# Fitting a helical minibinder to a CopG family protein

This site poses a mixed chemical problem: the target's helices present aliphatic and aromatic side chains among acidic and basic ones. A binder has to cover the greasy surface without stripping water from charges it cannot pair.

The target is a CopG family ribbon-helix-helix protein from Megasphaera: MSKQVTLRLDEALLKRLEERAEKEKRSKQQVIEVAIAAYLDQQAYIQAILDGMRAVTYTGDIDANRAWLSRQGFTGSDDDIREKARRDLASVIDISEKELKDISTFDLLGVAFAKMSHINKFFT

The starting binder has 68 residues and three helices: MTRQQQVDFLADKIAVALGELKAMPPAEAYRNIRKGRRIVERYREDFPELAAGFEEGLDEAERELDAQ

In silico complex, binder last:
Amino acid sequence: MSKQVTLRLDEALLKRLEERAEKEKRSKQQVIEVAIAAYLDQQAYIQAILDGMRAVTYTGDIDANRAWLSRQGFTGSDDDIREKARRDLASVIDISEKELKDISTFDLLGVAFAKMSHINKFFT
Amino acid sequence: MTRQQQVDFLADKIAVALGELKAMPPAEAYRNIRKGRRIVERYREDFPELAAGFEEGLDEAERELDAQ
């Protein structure tokens, strides 16, 4: 059973919340609940992601991962989920959609790890 | 992008990549498993939160391939 809580938000912050909710096709309450959960329990949040990833990889059950991704806004078939993941990776590593077709998802993932693991290591 | 956002992003993409292994020919799947193991080895210290789950997924995929 949920309970009602009344909040006062800064006007600028409320406007940003409304814009984000509309962009993600979610209610303001959904966005707030996700944000509060992440803030209050970062360690449990990180562990839950690892546990969810282990459950998907351990069983090979892409359906469980798809359900989780769908709640985060990734919808559609397994092909749609794959294409979105590949486009997300491409945008992080700054390659064009034309180049994307010739690169495996594992290669894209490797470059993304390199970029996020502090690019400075490659220049020092 | 914060470190937490990086971990969330990579975790989602790892899951998708591991799922693809089931849909590709065995020789290609073995090649990609080796790529994944190199990623784990190279970045374990930078992303320890991801390494164990990624490695377990690769181990499971390899066991399934070996059983064919």

All structures and binding outcomes here are computed predictions, not measurements. Each round mutates the parent sequence, meaning the best design so far, and is compared with it. Residues belong to the binder unless marked as the target's.

## Round 1: F9→A

F9→A is expected to be a weaker binder. On helix 1, F9 lies against target D88, L89, V92 and M116. Alanine probably leaves that mostly nonpolar patch uncovered, though the variant has no reliable pose to inspect.

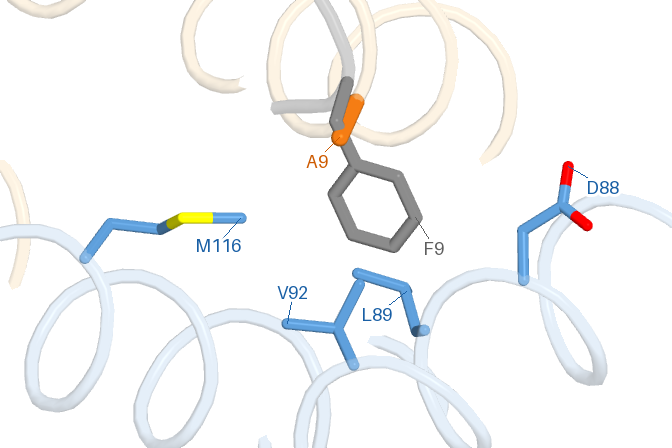
F9→A beside target D88, L89, V92 and M116, with the old side chain gray, the new one orange and target residues blue. In every panel, a dashed line is a polar contact in that particular model; the discussion ignores those that don't recur across predictions.

## Round 2: R3→Q

R3→Q is superior by the score and becomes the parent sequence. R3, early in helix 1, has no steady partner, and glutamine only grazes target Q42. Elsewhere, V16 gains target F74 and I81, and K35 hydrogen-bonds to target S104, so the benefit may be indirect.

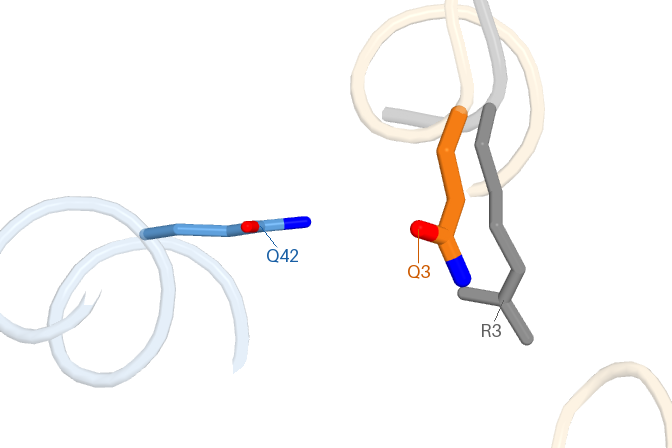
R3→Q with target Q42.

## Round 3: K13→R

K13→R comes out level by the score and is not kept. Either side chain reaches from helix 1 to target F74, A85 and L89 and forms a salt bridge with target D88. Arginine also approaches the like charge of target K84, but preserving the bridge plausibly explains the tie.

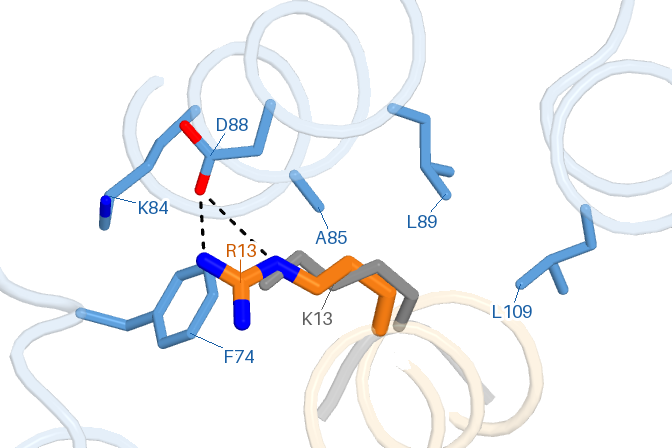
K13→R among target F74, K84, A85, D88 and L89.

## Round 4: F9→H

With F9→H, the design is expected to be a much weaker binder. It cannot be placed with confidence. Histidine keeps a ring, but may be too polar to replace phenylalanine against target L89, V92 and M116.

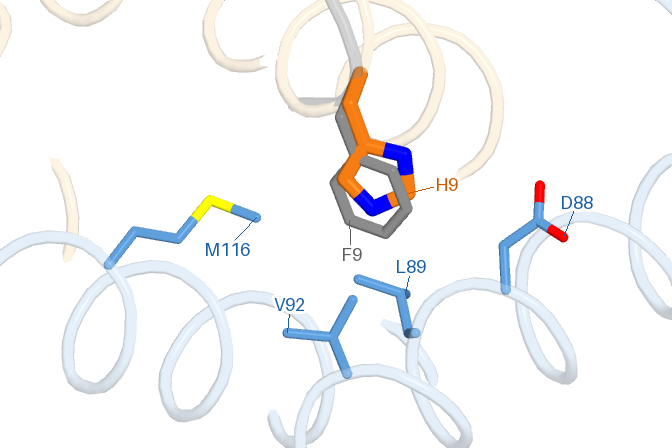
F9→H laid onto the earlier pose, near target D88, L89, V92 and M116.

## Round 5: Q3→V

Q3→V leaves predicted binding about the same, so glutamine stays. Valine brushes target I46 and N120 as well as Q42, contacts apparently too light to matter.

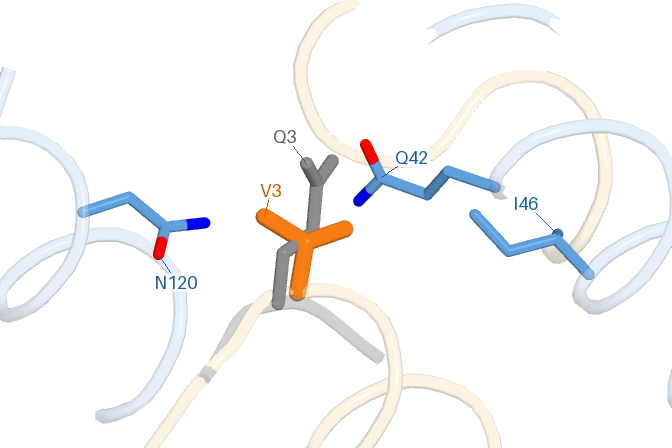
Q3→V with target Q42, I46 and N120.

## Round 6: E20→Y

E20→Y is far inferior by the score. On helix 1, E20 forms a salt bridge with target R82 and a hydrogen bond to target T105. Neutral tyrosine cannot replace the charge pair, a likely reason that no dependable pose emerges.

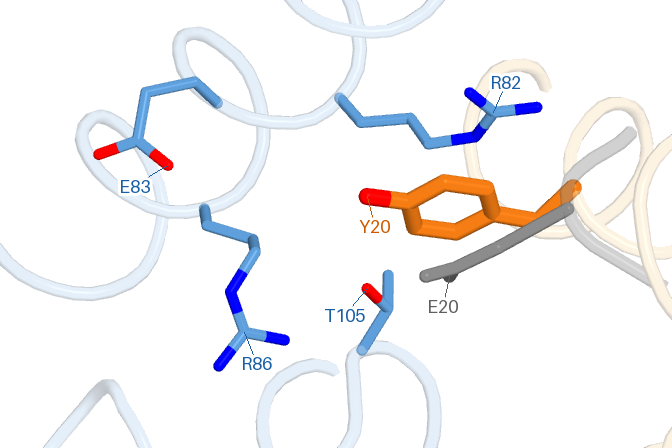
E20→Y near target R82, E83, R86 and T105.

## Round 7: E56→Q + A61→W

The pair E56→Q + A61→W is expected to make a much weaker binder. On helix 3, E56 pairs with target R54 and A61 touches target Y58. Lost charge or added bulk could be responsible, and the uncertain pose cannot separate them.

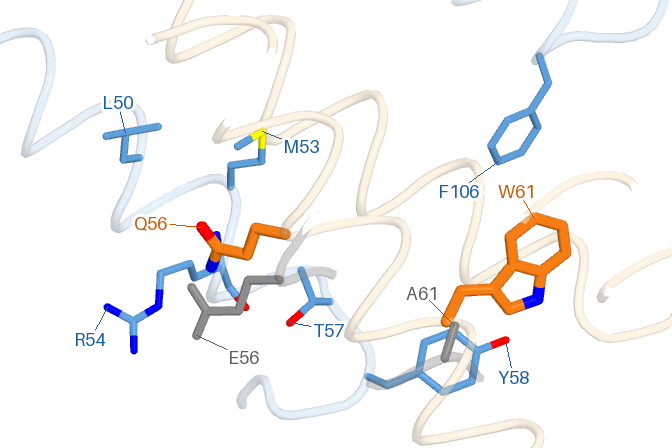
E56→Q + A61→W laid onto the earlier pose, near target M53, R54, T57 and Y58.

## Round 8: G19→L

G19→L is expected to be a stronger binder and is carried forward. Glycine makes no lasting contact here on helix 1, whereas leucine reaches target I62. A15 also gains target W68, and K22 gains target I62. Added nonpolar burial probably helps, as may leucine's greater helix propensity.

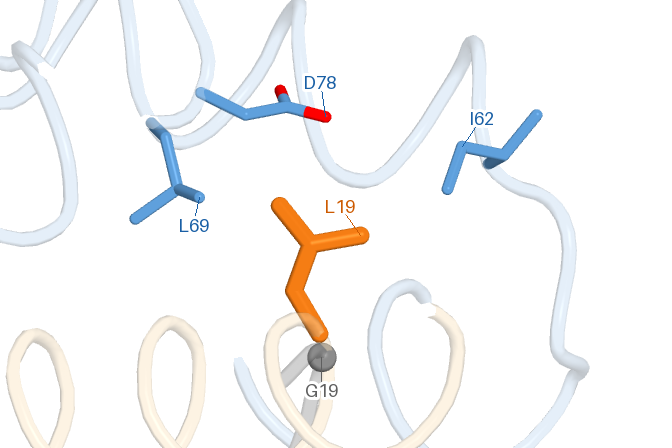
G19→L with target I62, L69 and D78.

## Round 9: K13→W + V16→M

By the score, K13→W + V16→M is far inferior. The binder shifts, and position 13 trades its bridge to target D88 for target T105, L108, L109 and A112. V16 nestles against target L69, F74, I81 and A85, but methionine finds no steady partner. Either mutation could drive the movement.

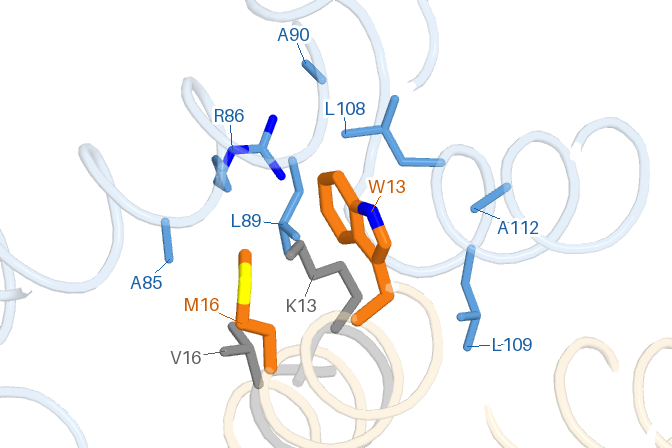
K13→W + V16→M with the old binder laid onto the new pose, near target L89, L108, L109 and A112.

## Round 10: K13→I

K13→I alone is expected to be a much weaker binder. The pose moves again, with isoleucine meeting target L109 instead of F74, D88 and L89. Since arginine is tolerated, a long cationic side chain seems to hold helix 1 in register.

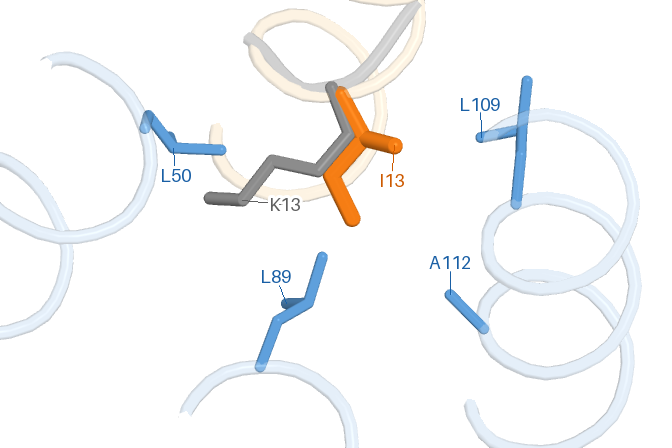
K13→I with the old binder laid onto the new pose, near target L50, L89, L109 and A112.

## Round 11: D8→E + F9→M

D8→E + F9→M is superior by the score, and both enter the parent sequence. D8 touches target I49, while the longer glutamate hydrogen-bonds to target Y45. Methionine keeps phenylalanine's contacts with target D88, L89 and M116, though not V92. Nearby, Q3 and Q4 gain hydrogen bonds to target Q43 and Q42, respectively. Neither mutation can be credited alone.

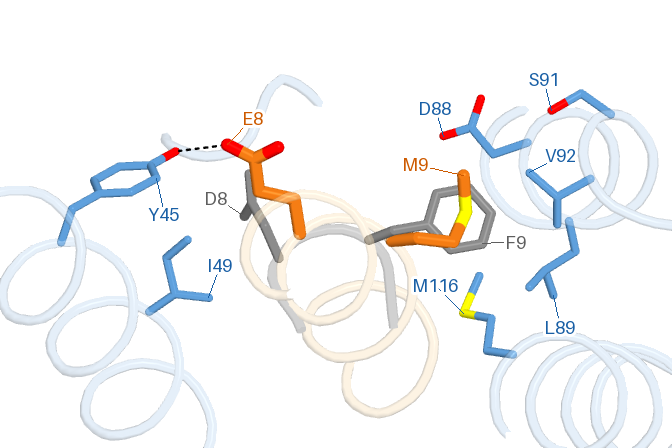
D8→E + F9→M with target Y45, I49, D88, L89, V92 and M116.

## Round 12: Y43→M + E56→R

A much weaker binder is expected from Y43→M + E56→R. On helix 2, Y43 covers target F113, A114 and S117, of which methionine retains only F113. Arginine at 56 replaces the salt bridge to target R54 with a like-charge encounter. Both changes could hurt.

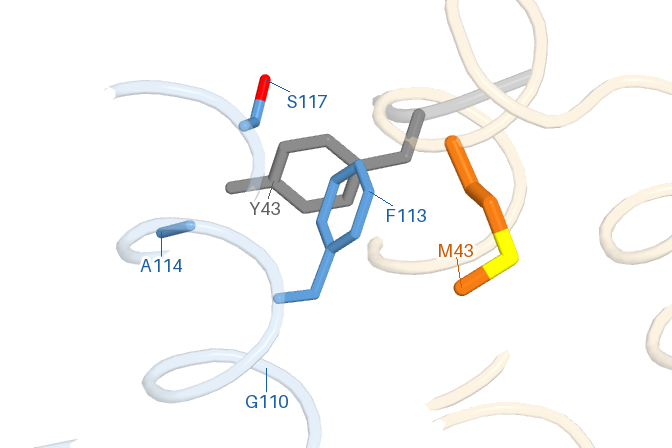
Y43→M with target G110, F113, A114 and S117.

## Round 13: L19→Q

L19→Q proves far inferior by the score. Glutamine gives up leucine's packing against target I62 and R66 for a hydrogen bond to target D78. That bond must compete with water and probably cannot repay the lost burial.

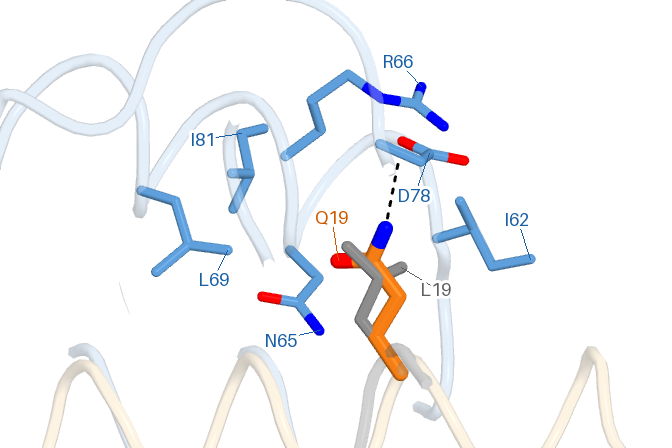
L19→Q among target I62, R66, L69 and D78.

## Round 14: E49→I + L50→I

E49→I + L50→I is expected to be a much weaker binder. On helix 3, position 49 loses its hydrogen bond to target Q47 and only skims target I46 and L50. The binder's L50 contacts target L50, M53 and F113, while isoleucine keeps just F113. Either loss may matter, and β-branching is also less favorable in helices.

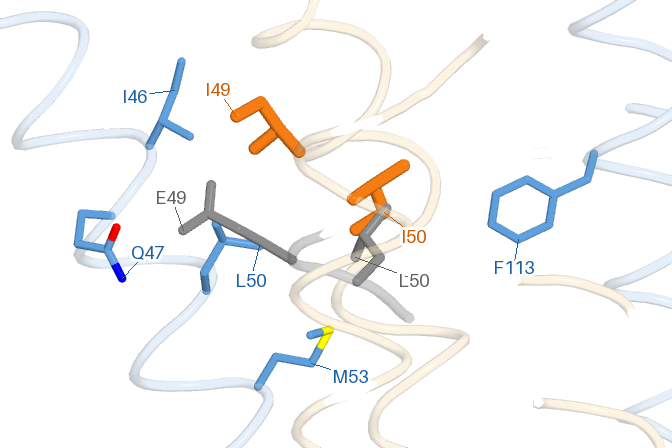
E49→I + L50→I with target I46, Q47, L50, M53 and F113.

## Round 15: A15→F

A15→F is greatly inferior by the score. Alanine on helix 1 sits against target W68 and L69, with a backbone hydrogen bond to target N65. Phenylalanine adds target V56 and T57, but that bond disappears and V16 loses target L69. The ring may wedge apart a close fit.

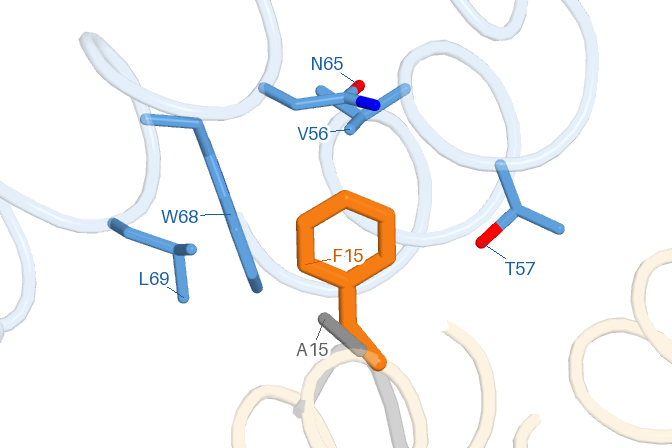
A15→F among target V56, T57, N65, W68 and L69.

## Round 16: K13→I + E56→W

Combining K13→I + E56→W gives what is expected to be a much weaker binder. Isoleucine finds packing that includes target A85, L89 and L109, while tryptophan merely grazes target R54 and T57. The salt bridges to target D88 and R54 both vanish. K13→I is already harmful in round 10, so tryptophan's share is unclear.

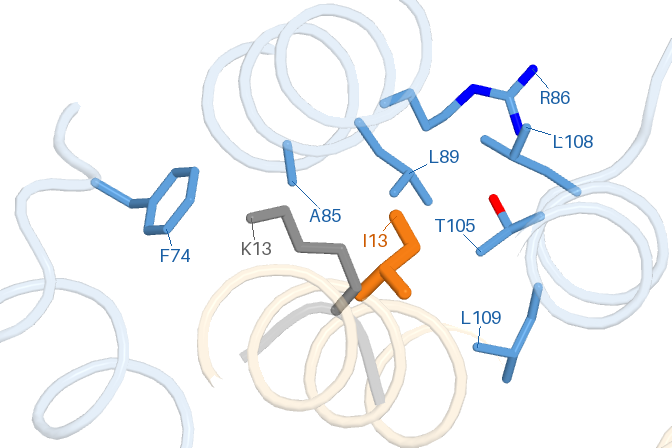
K13→I with target A85, R86, L89, T105 and L109.

## Round 17: A11→V

A11→V is inferior by the score. Alanine on helix 1 touches target M53, and valine adds target I49 and W68. However, V7 loses target I49 and M9 loses target L89, suggesting that the extra bulk displaces its neighbors.

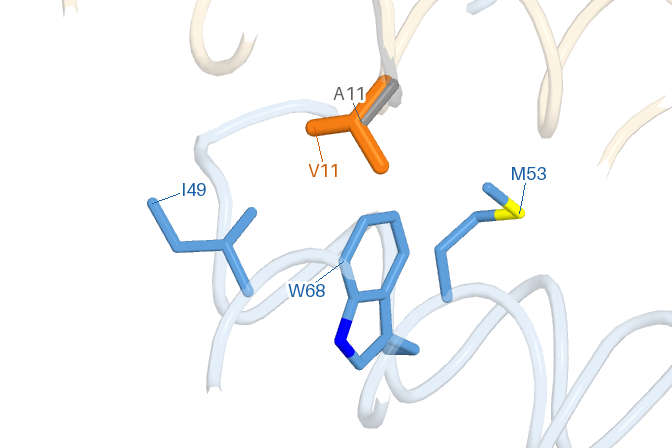
A11→V with target I49, M53 and W68.

## Round 18: G57→V + R63→W

G57→V + R63→W is expected to be a far weaker binder. On helix 3, G57 lightly touches target T57, while valine presses against target M53 and R54. R63 skims target Y58, but tryptophan has no steady partner. Crowding at 57 is plausible, though neither mutation is tested alone.

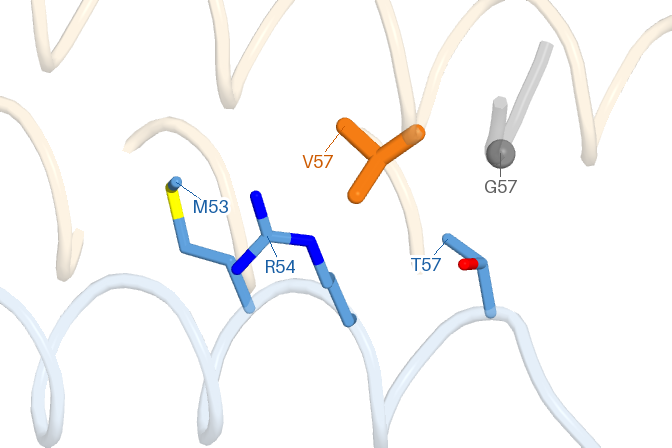
G57→V with target M53, R54 and T57.

## What this target wants from a binder

The best design carries R3→Q + D8→E + F9→M + G19→L and is expected to be a much stronger binder than the start.

Final sequence: MTQQQQVEMLADKIAVALLELKAMPPAEAYRNIRKGRRIVERYREDFPELAAGFEEGLDEAERELDAQ

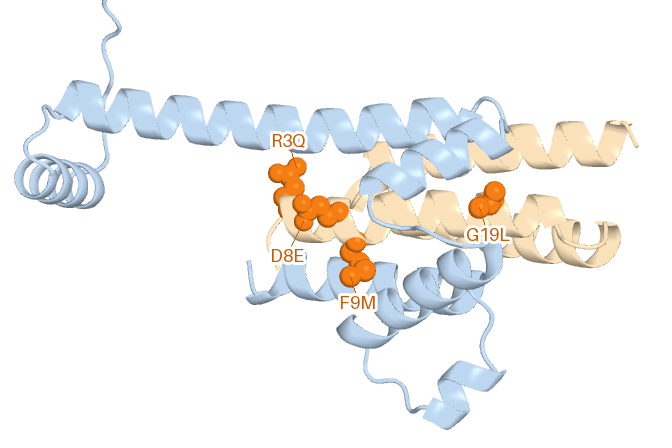
The final complex, with the target pale blue, the binder pale orange and side chains that differ from the start as orange spheres.

The predictions favor an interface led by helix 1 and anchored by charge pairs: lysine or arginine at 13 for target D88, and glutamate at 20 for target R82. They also favor leucine at 19 against target I62 and a sizeable nonpolar residue at 9 against target L89 and M116, with methionine alongside E8 the best combination tried. Alanine is preferred at 11 and 15, and glutamine or valine over arginine at 3.

On the other helices, the predictions support keeping Y43 and L50 against target F113, E49 by target Q47, E56 opposite target R54, and glycine at 57, although this evidence comes only from paired mutations.

They disfavor trading salt bridges for hydrophobic bulk, putting polar residues at 9 or 19, and enlarging alanines that already fit closely.